Mutating a minibinder against the nickel metallochaperone HypA

The binder covers a strand of HypA, the hydrogenase maturation nickel metallochaperone of Nitrospira sp., along with parts of the neighboring strands and the end of a helix. This surface offers backbone groups for hydrogen bonding and a mixture of aromatic, aliphatic and charged side chains.

The target sequence is: MHELQLLQQVVRIVDEQCRKFPDHKLSMIHLTIGSHSHLASHSLEELQDTFQFASKGTSLESATLKIHTHVTHGTCQSCHTSLTYLSDALSCSQCGSVDISWDAHPELVITGLEFLERTIR

The starting minibinder, 75 residues long, is: MRYKRELKIKVILSSGRVAERDATLEYDEENEVFILTIHPEPGEQKVKVIFGTLEDAEEFLEEVERNGGLKLDEQ

Predicted structure:
Amino acid sequence: MHELQLLQQVVRIVDEQCRKFPDHKLSMIHLTIGSHSHLASHSLEELQDTFQFASKGTSLESATLKIHTHVTHGTCQSCHTSLTYLSDALSCSQCGSVDISWDAHPELVITGLEFLERTIR
Amino acid sequence: MRYKRELKIKVILSSGRVAERDATLEYDEENEVFILTIHPEPGEQKVKVIFGTLEDAEEFLEEVERNGGLKLDEQ
Repeated sequence: MHELQLLQQVVRIVDEQCRKFPDHKLSMIHLTIGSHSHLASHSLEELQDTFQFASKGTSLESATLKIHTHVTHGTCQSCHTSLTYLSDALSCSQCGSVDISWDAHPELVITGLEFLERTIR
Repeated sequence: MRYKRELKIKVILSSGRVAERDATLEYDEENEVFILTIHPEPGEQKVKVIFGTLEDAEEFLEEVERNGGLKLDEQ
């Protein structure tokens, strides 16, 4: 549900970008997902299936997703150690505190679009 | 902003062979995007990859190098 809403927004944004390059066919959408995001728990297959549902009936329907993960970093507020987000270890590895300030990152970012030039002229 | 860089990029062909191609990374002021153009050999499709920032383009190129080349999809 949440992932469908995000991927529907991706479809709208990418469709607008495709209109700027009418002589090209979109082939791949590069998405970067924060490692702390709920989206990072989904497989590529699950996200691709959701994208295909969201893009049905559009020119984007044949495009493939490429998923990149952004490793989220944080700082322990008790001992000031630098940390990386691990979904199964939400406490400071140095001191055990749960008081961690995680750096902000958008849940999902469109980081690149691949186009193929239409070859039939 | 003006930006243009000529470079070599490794590509992975449909045969599985790794080849090298000339590429141009430039800023398109009209559309406000960075465009990586991979220059094809005869019989290949021209590939463009578009980025919102130079940082994203540079990260893409680093990942291509780590992967040993950019796979060229045949569609």

All structures and outcomes here are computed by a model that predicts structure, and real binding may differ.

In the starting design, the binder's fourth strand and the loop before it run alongside the target strand. Binder Lys46, Lys48 and Ile50 form backbone hydrogen bonds with target Glu117, Phe115 and Leu113, respectively. Binder Asn31 and Ile35 rest against target Lys20 and Phe21, while the binder's helix meets target Thr111, His30 and His68. Each mutant is made from the best design so far, the incumbent, and compared with it.

The first mutant carries Lys48Val, in the fourth strand, and ranks far worse. The lysine lies against target His24 while its backbone pairs with Phe115, but with valine the model cannot place the binder reliably. Valine generally suits strands, so the likelier problem is that a short, branched side chain cannot reach the surface that lysine covers.

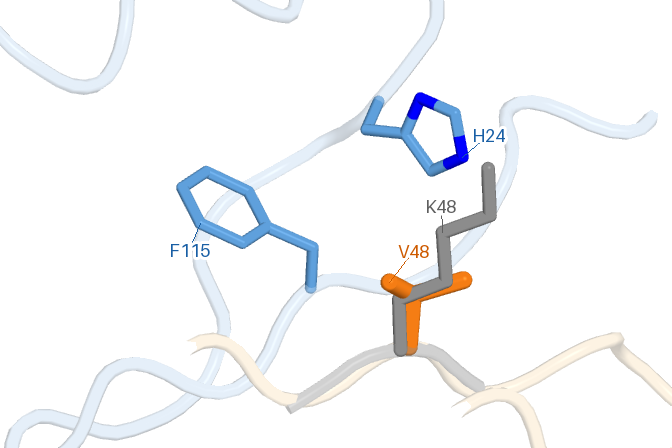
Lys48Val is laid onto the earlier pose, with the old side chain in gray, the new one in orange and target His24 and Phe115 in blue. Only one of the repeated predictions is pictured each time, with dashes for its possible hydrogen bonds; the text counts only contacts that most of the models share.

Asp73Ser, in the loop near the binder's C terminus, leaves the ranking about level. The aspartate only grazes target Leu116, and the serine brushes Ser27, Met28, Glu114 and Leu116. Such glancing contacts appear to add little, and the starting design stays.

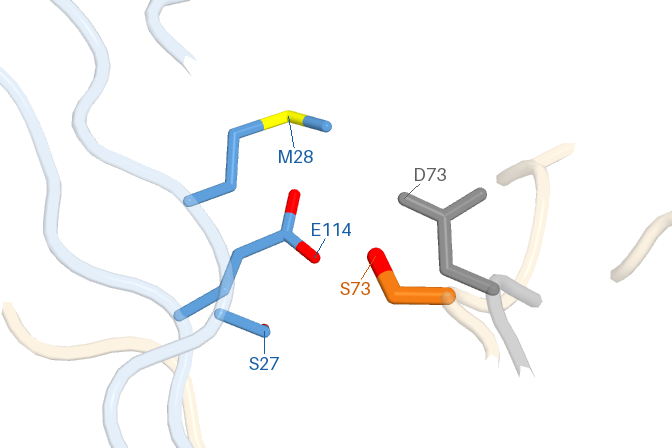
Asp73Ser is shown with target Ser27, Met28 and Glu114.

Val47Ser, in the fourth strand, together with Asp73Glu outperforms the incumbent in silico. The valine rests on target Leu116, whereas the smaller serine only skims Phe115 and Leu116. Meanwhile the glutamate, one methylene longer than aspartate, settles against Leu116. Contact with that leucine thus passes from the binder's strand to its tail, although neither mutation can be credited alone. Both are carried forward in the new incumbent.

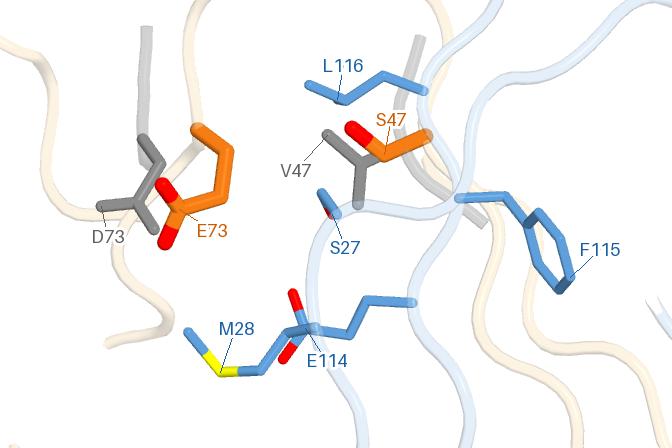
Val47Ser and Asp73Glu are shown with target Ser27, Met28, Glu114, Phe115 and Leu116.

Lys48Met is predicted to stabilize the complex. Methionine keeps the lysine's contact with target His24 and its backbone bond to Phe115, and adds packing against Phe21 and Phe115. Nearby, binder Asn31 also gains contact with target Phe21. Long and flexible like lysine but uncharged, methionine probably suits this aromatic patch while supplying the reach that valine lacks. This mutant becomes the incumbent.

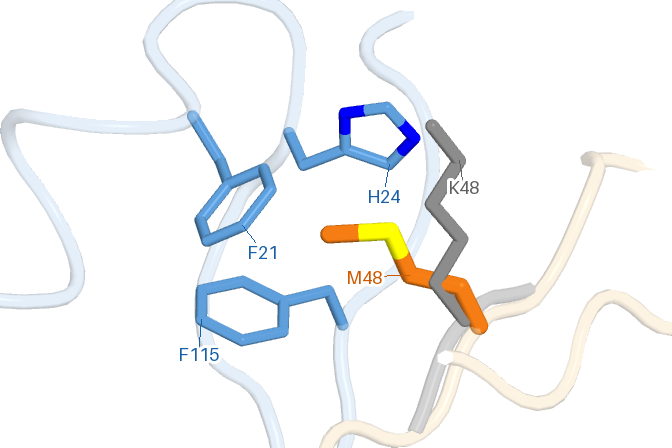
Lys48Met is shown among target Phe21, His24 and Phe115.

The loop mutations Arg2Asn and Gln45Arg together rank worse. Binder position 2 has no lasting contact with the target in either form. At position 45, arginine preserves the glutamine's hydrogen bond to the backbone of target Glu117 and its contact with Thr119, and also reaches Leu116. These contacts do not explain the decline, and this pair alone cannot show which mutation is responsible.

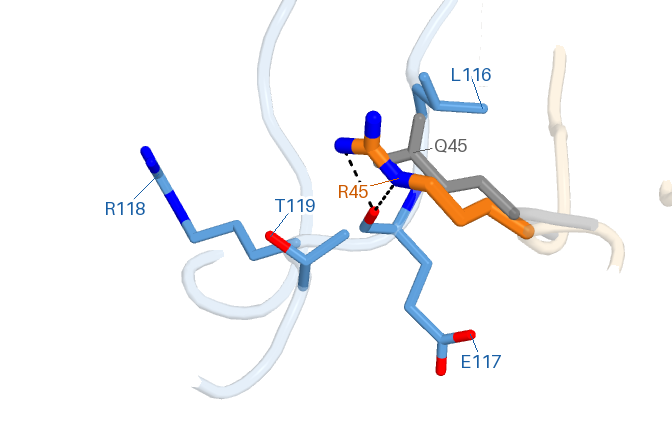
Gln45Arg is shown beside target Leu116, Glu117, Arg118 and Thr119.

Leu72Ile, in the binder's tail, makes no appreciable difference to the ranking. Neither isomer steadily touches the target, so moving the branch point of the side chain has little to act on at the interface.

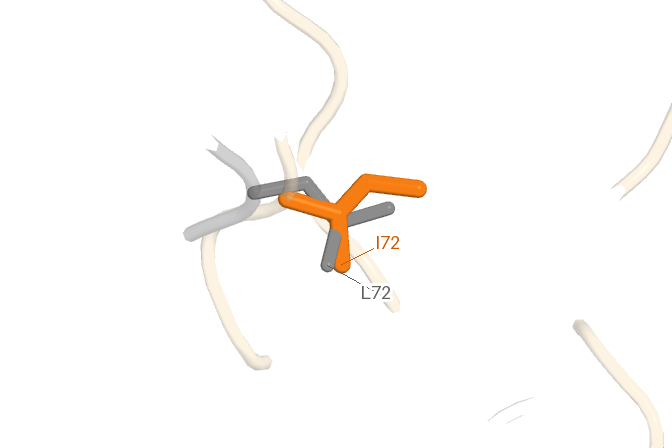
Leu72Ile is shown with no target residue close enough to draw.

With Leu70Phe, in the same loop, the design again ranks about the same. The ring lies against target Glu114, which leucine hardly reaches, but binder Gln45 loses its hydrogen bond to the backbone of target Glu117. The gain and the loss may offset each other, and the mutation is not kept.

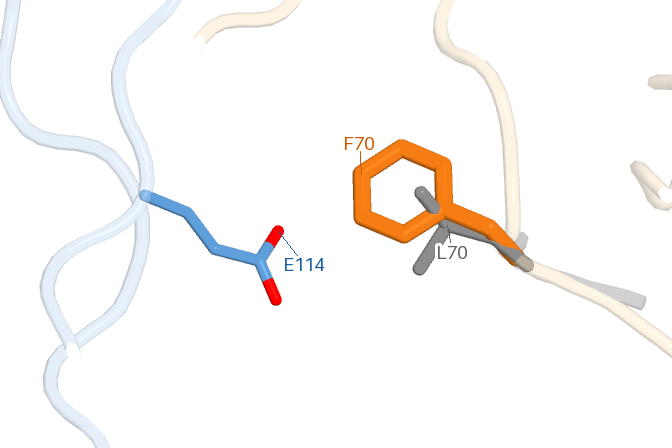
Leu70Phe is shown next to target Glu114.

Lys46Tyr, in the loop leading into the fourth strand, underperforms by a wide margin in silico. Both residues pair with the backbone of target Glu117 and lie against that residue, yet the binder shifts on the target. The local contacts leave this unexplained, though a flexible, positive lysine plausibly suits the acidic neighbor better than a bulky neutral ring.

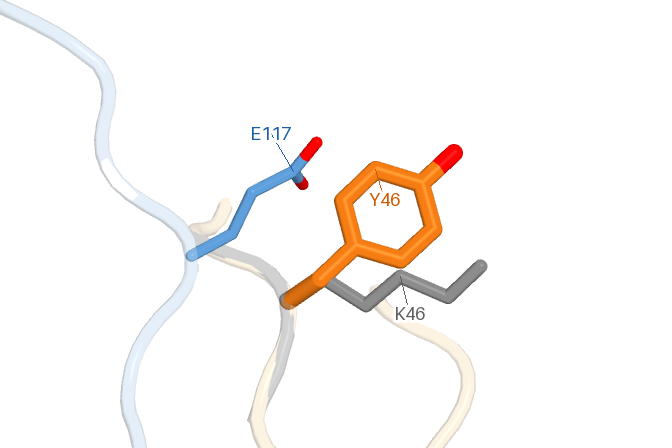
Lys46Tyr is shown next to target Glu117.

Gln45Arg on its own ranks far worse. Here the arginine leans on target Leu116, the hydrogen bond to the Glu117 backbone and the contact with Thr119 are lost, and the binder shifts. This mutation is therefore enough to lower the ranking without Arg2Asn, perhaps because the longer, charged side chain fits poorly at the end of the paired strands.

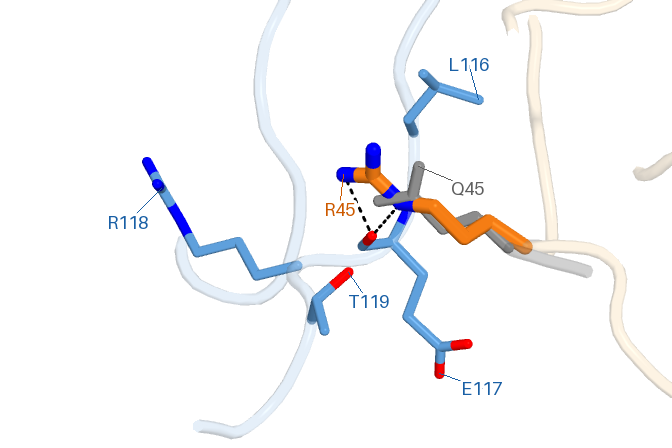
Gln45Arg is shown with target Leu116, Glu117, Arg118 and Thr119.

Phe51Lys, in the fourth strand, is predicted to destabilize the complex severely. The phenylalanine covers target Gly112, and with lysine no dependable arrangement of the two proteins emerges. Glycine has no side chain, so it leaves a hollow on a sheet that a neighboring aromatic ring can fill. A charged, flexible chain is probably a poor substitute.

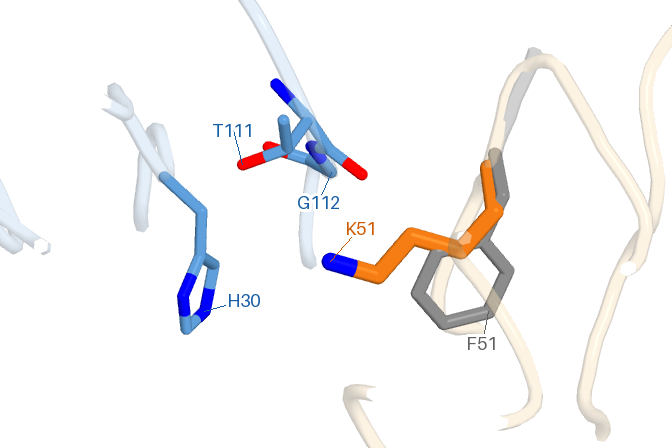
Phe51Lys is laid onto the earlier pose, near target His30, Thr111 and Gly112.

A mutant combining Ile35Thr, in the third strand, with Phe51Met ranks far worse. In the incumbent, Ile35 touches target Phe21 and Phe51 covers target Gly112. Neither replacement holds a steady contact, and the binder adopts a different pose. The loss of two hydrophobic contacts is a plausible cause, but their shares cannot be separated.

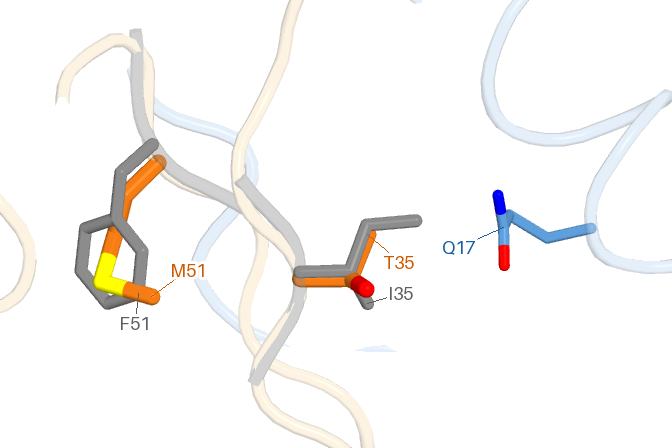
Ile35Thr and Phe51Met are shown with target Gln17, with the old binder laid onto the new pose.

Glu73Pro ranks about level with the incumbent. In the incumbent's structure, the glutamate now makes only light contact with target Leu116, and the proline ring sits more fully against it. That closer fit brings no clear benefit, which suggests that this tail position accepts quite different side chains. Glu73 stays.

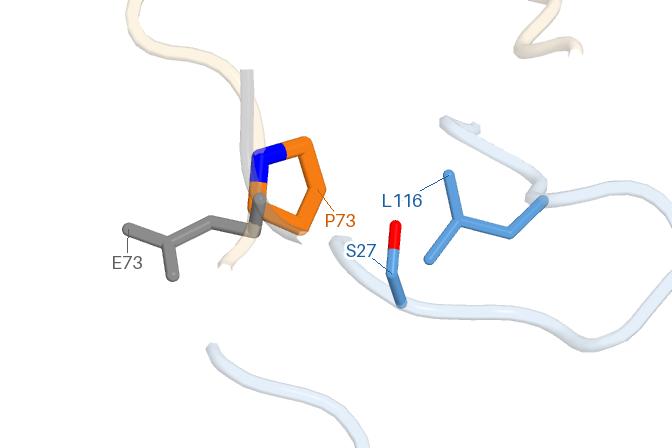
Glu73Pro is shown with target Ser27 and Leu116.

Pairing Gln45Arg with Leu70Phe gives a mutant that greatly underperforms in silico. The arginine contacts target Leu116, Glu117 and Thr119 but lacks the glutamine's hydrogen bond, the phenylalanine lies against target Glu114, and the binder is displaced. Since Leu70Phe alone is neutral and Gln45Arg alone ranks far worse, the arginine is the likely cause.

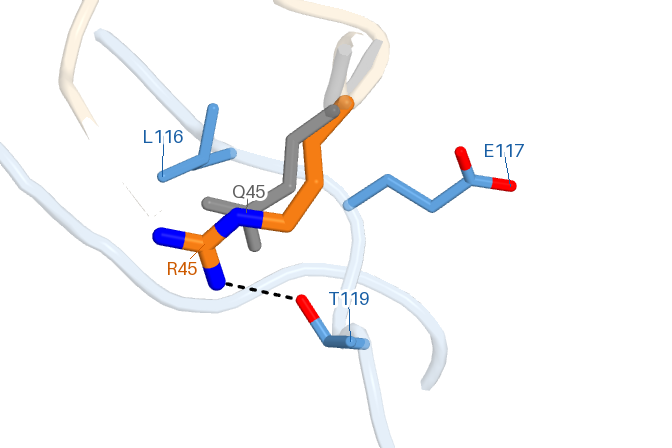
Gln45Arg is shown against target Leu116, Glu117 and Thr119.

Leu70Phe with the adjacent Lys71Pro leaves the ranking essentially unchanged. The ring again makes fuller contact with target Glu114 than leucine does, while neither lysine nor proline at binder position 71 engages the target. The loop seems to tolerate proline's restricted backbone, but neither mutation is kept.

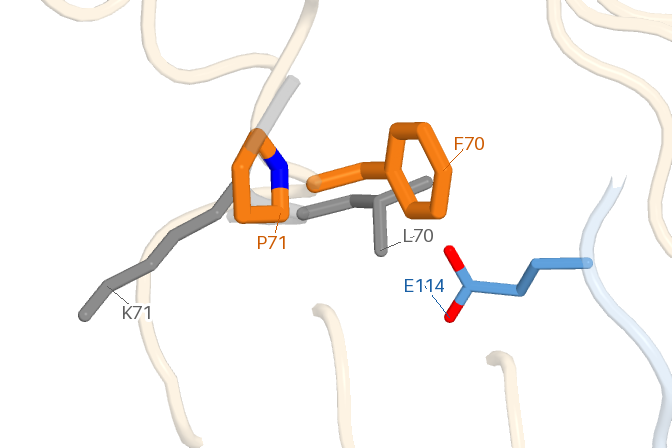
Leu70Phe and Lys71Pro are shown with target Glu114.

Ile9Met, in the binder's first strand, ranks on a par with the incumbent. Neither side chain has a persistent target contact, and exchanging one hydrophobic residue for another here appears to be tolerated.

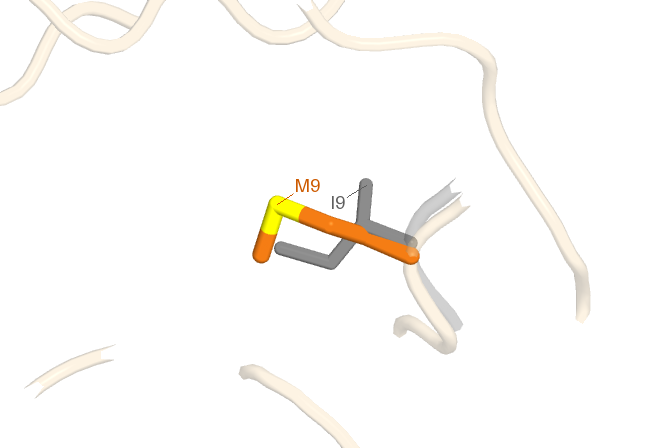
Ile9Met is shown with no target residue near enough to include.

Val49Asn, in the middle of the fourth strand, is predicted to destabilize the complex greatly. The valine rests against target Glu114, and the mutant has no trustworthy docked structure. Asparagine favors strands much less than valine and can compete for backbone hydrogen bonds, so it may disturb the pairing on either side.

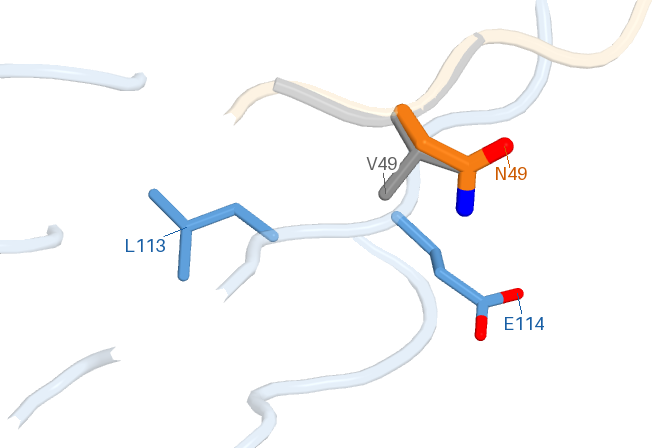
Val49Asn is laid onto the earlier pose, beside target Leu113 and Glu114.

Asp28Phe, in the second strand, ranks far worse. The aspartate lies just within reach of target Phe21, but an aromatic ring in its place leaves the binder's position uncertain. So faint a contact does not explain the loss. The ring may crowd the interface or disturb the binder's own fold.

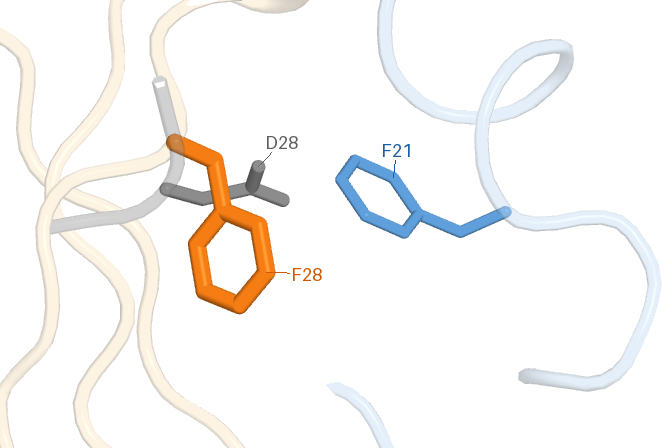
Asp28Phe is shown near target Phe21.

Leu70Lys has little effect on the ranking. The lysine forms a salt bridge with target Glu114, where leucine makes only a passing contact. Salt bridges at the rim of an interface often yield little because both charges are already well solvated, which may be the case here. The incumbent stays.

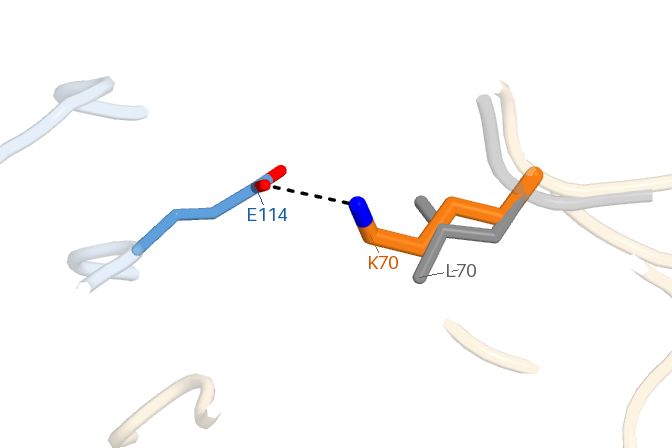
Leu70Lys is shown with target Glu114.

The best design overall carries Val47Ser, Lys48Met and Asp73Glu. It ranks far better than the starting design, and its interface is predicted with confidence.

Its sequence is: MRYKRELKIKVILSSGRVAERDATLEYDEENEVFILTIHPEPGEQKSMVIFGTLEDAEEFLEEVERNGGLKLEEQ

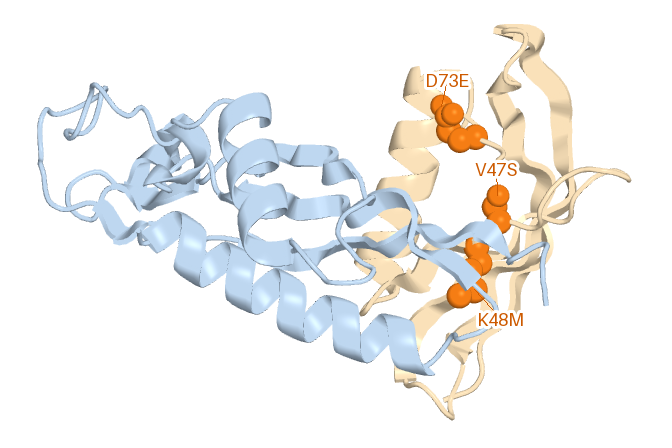
The final complex is shown with the target in pale blue, the binder in pale orange and the side chains changed by Val47Ser, Lys48Met and Asp73Glu as orange spheres.

The predictions favor a binder that pairs its backbone with target Leu113, Phe115 and Glu117 and covers the aromatic patch beside them. On the binder, this means a long, unbranched, nonpolar side chain such as methionine at position 48, with Ile35 and Ile50 also against target Phe21. It means a strand-forming valine at 49 and an aromatic ring at 51 over target Gly112. In the preceding loop, glutamine at 45 and lysine at 46 are the preferred partners for target Glu117. Binder Ser47 and Glu73 are supported as a pair, while the helix contacts made by Asp56, Phe60 and Glu63 persist but remain untested.

The predictions disfavor arginine at binder position 45, bulky rings at 28 and 46, a short branched residue at 48, and polar replacements such as asparagine at 49 or lysine at 51. Binder positions 70 to 73 accept varied side chains, but extra contacts there bring no clear predicted gain on their own.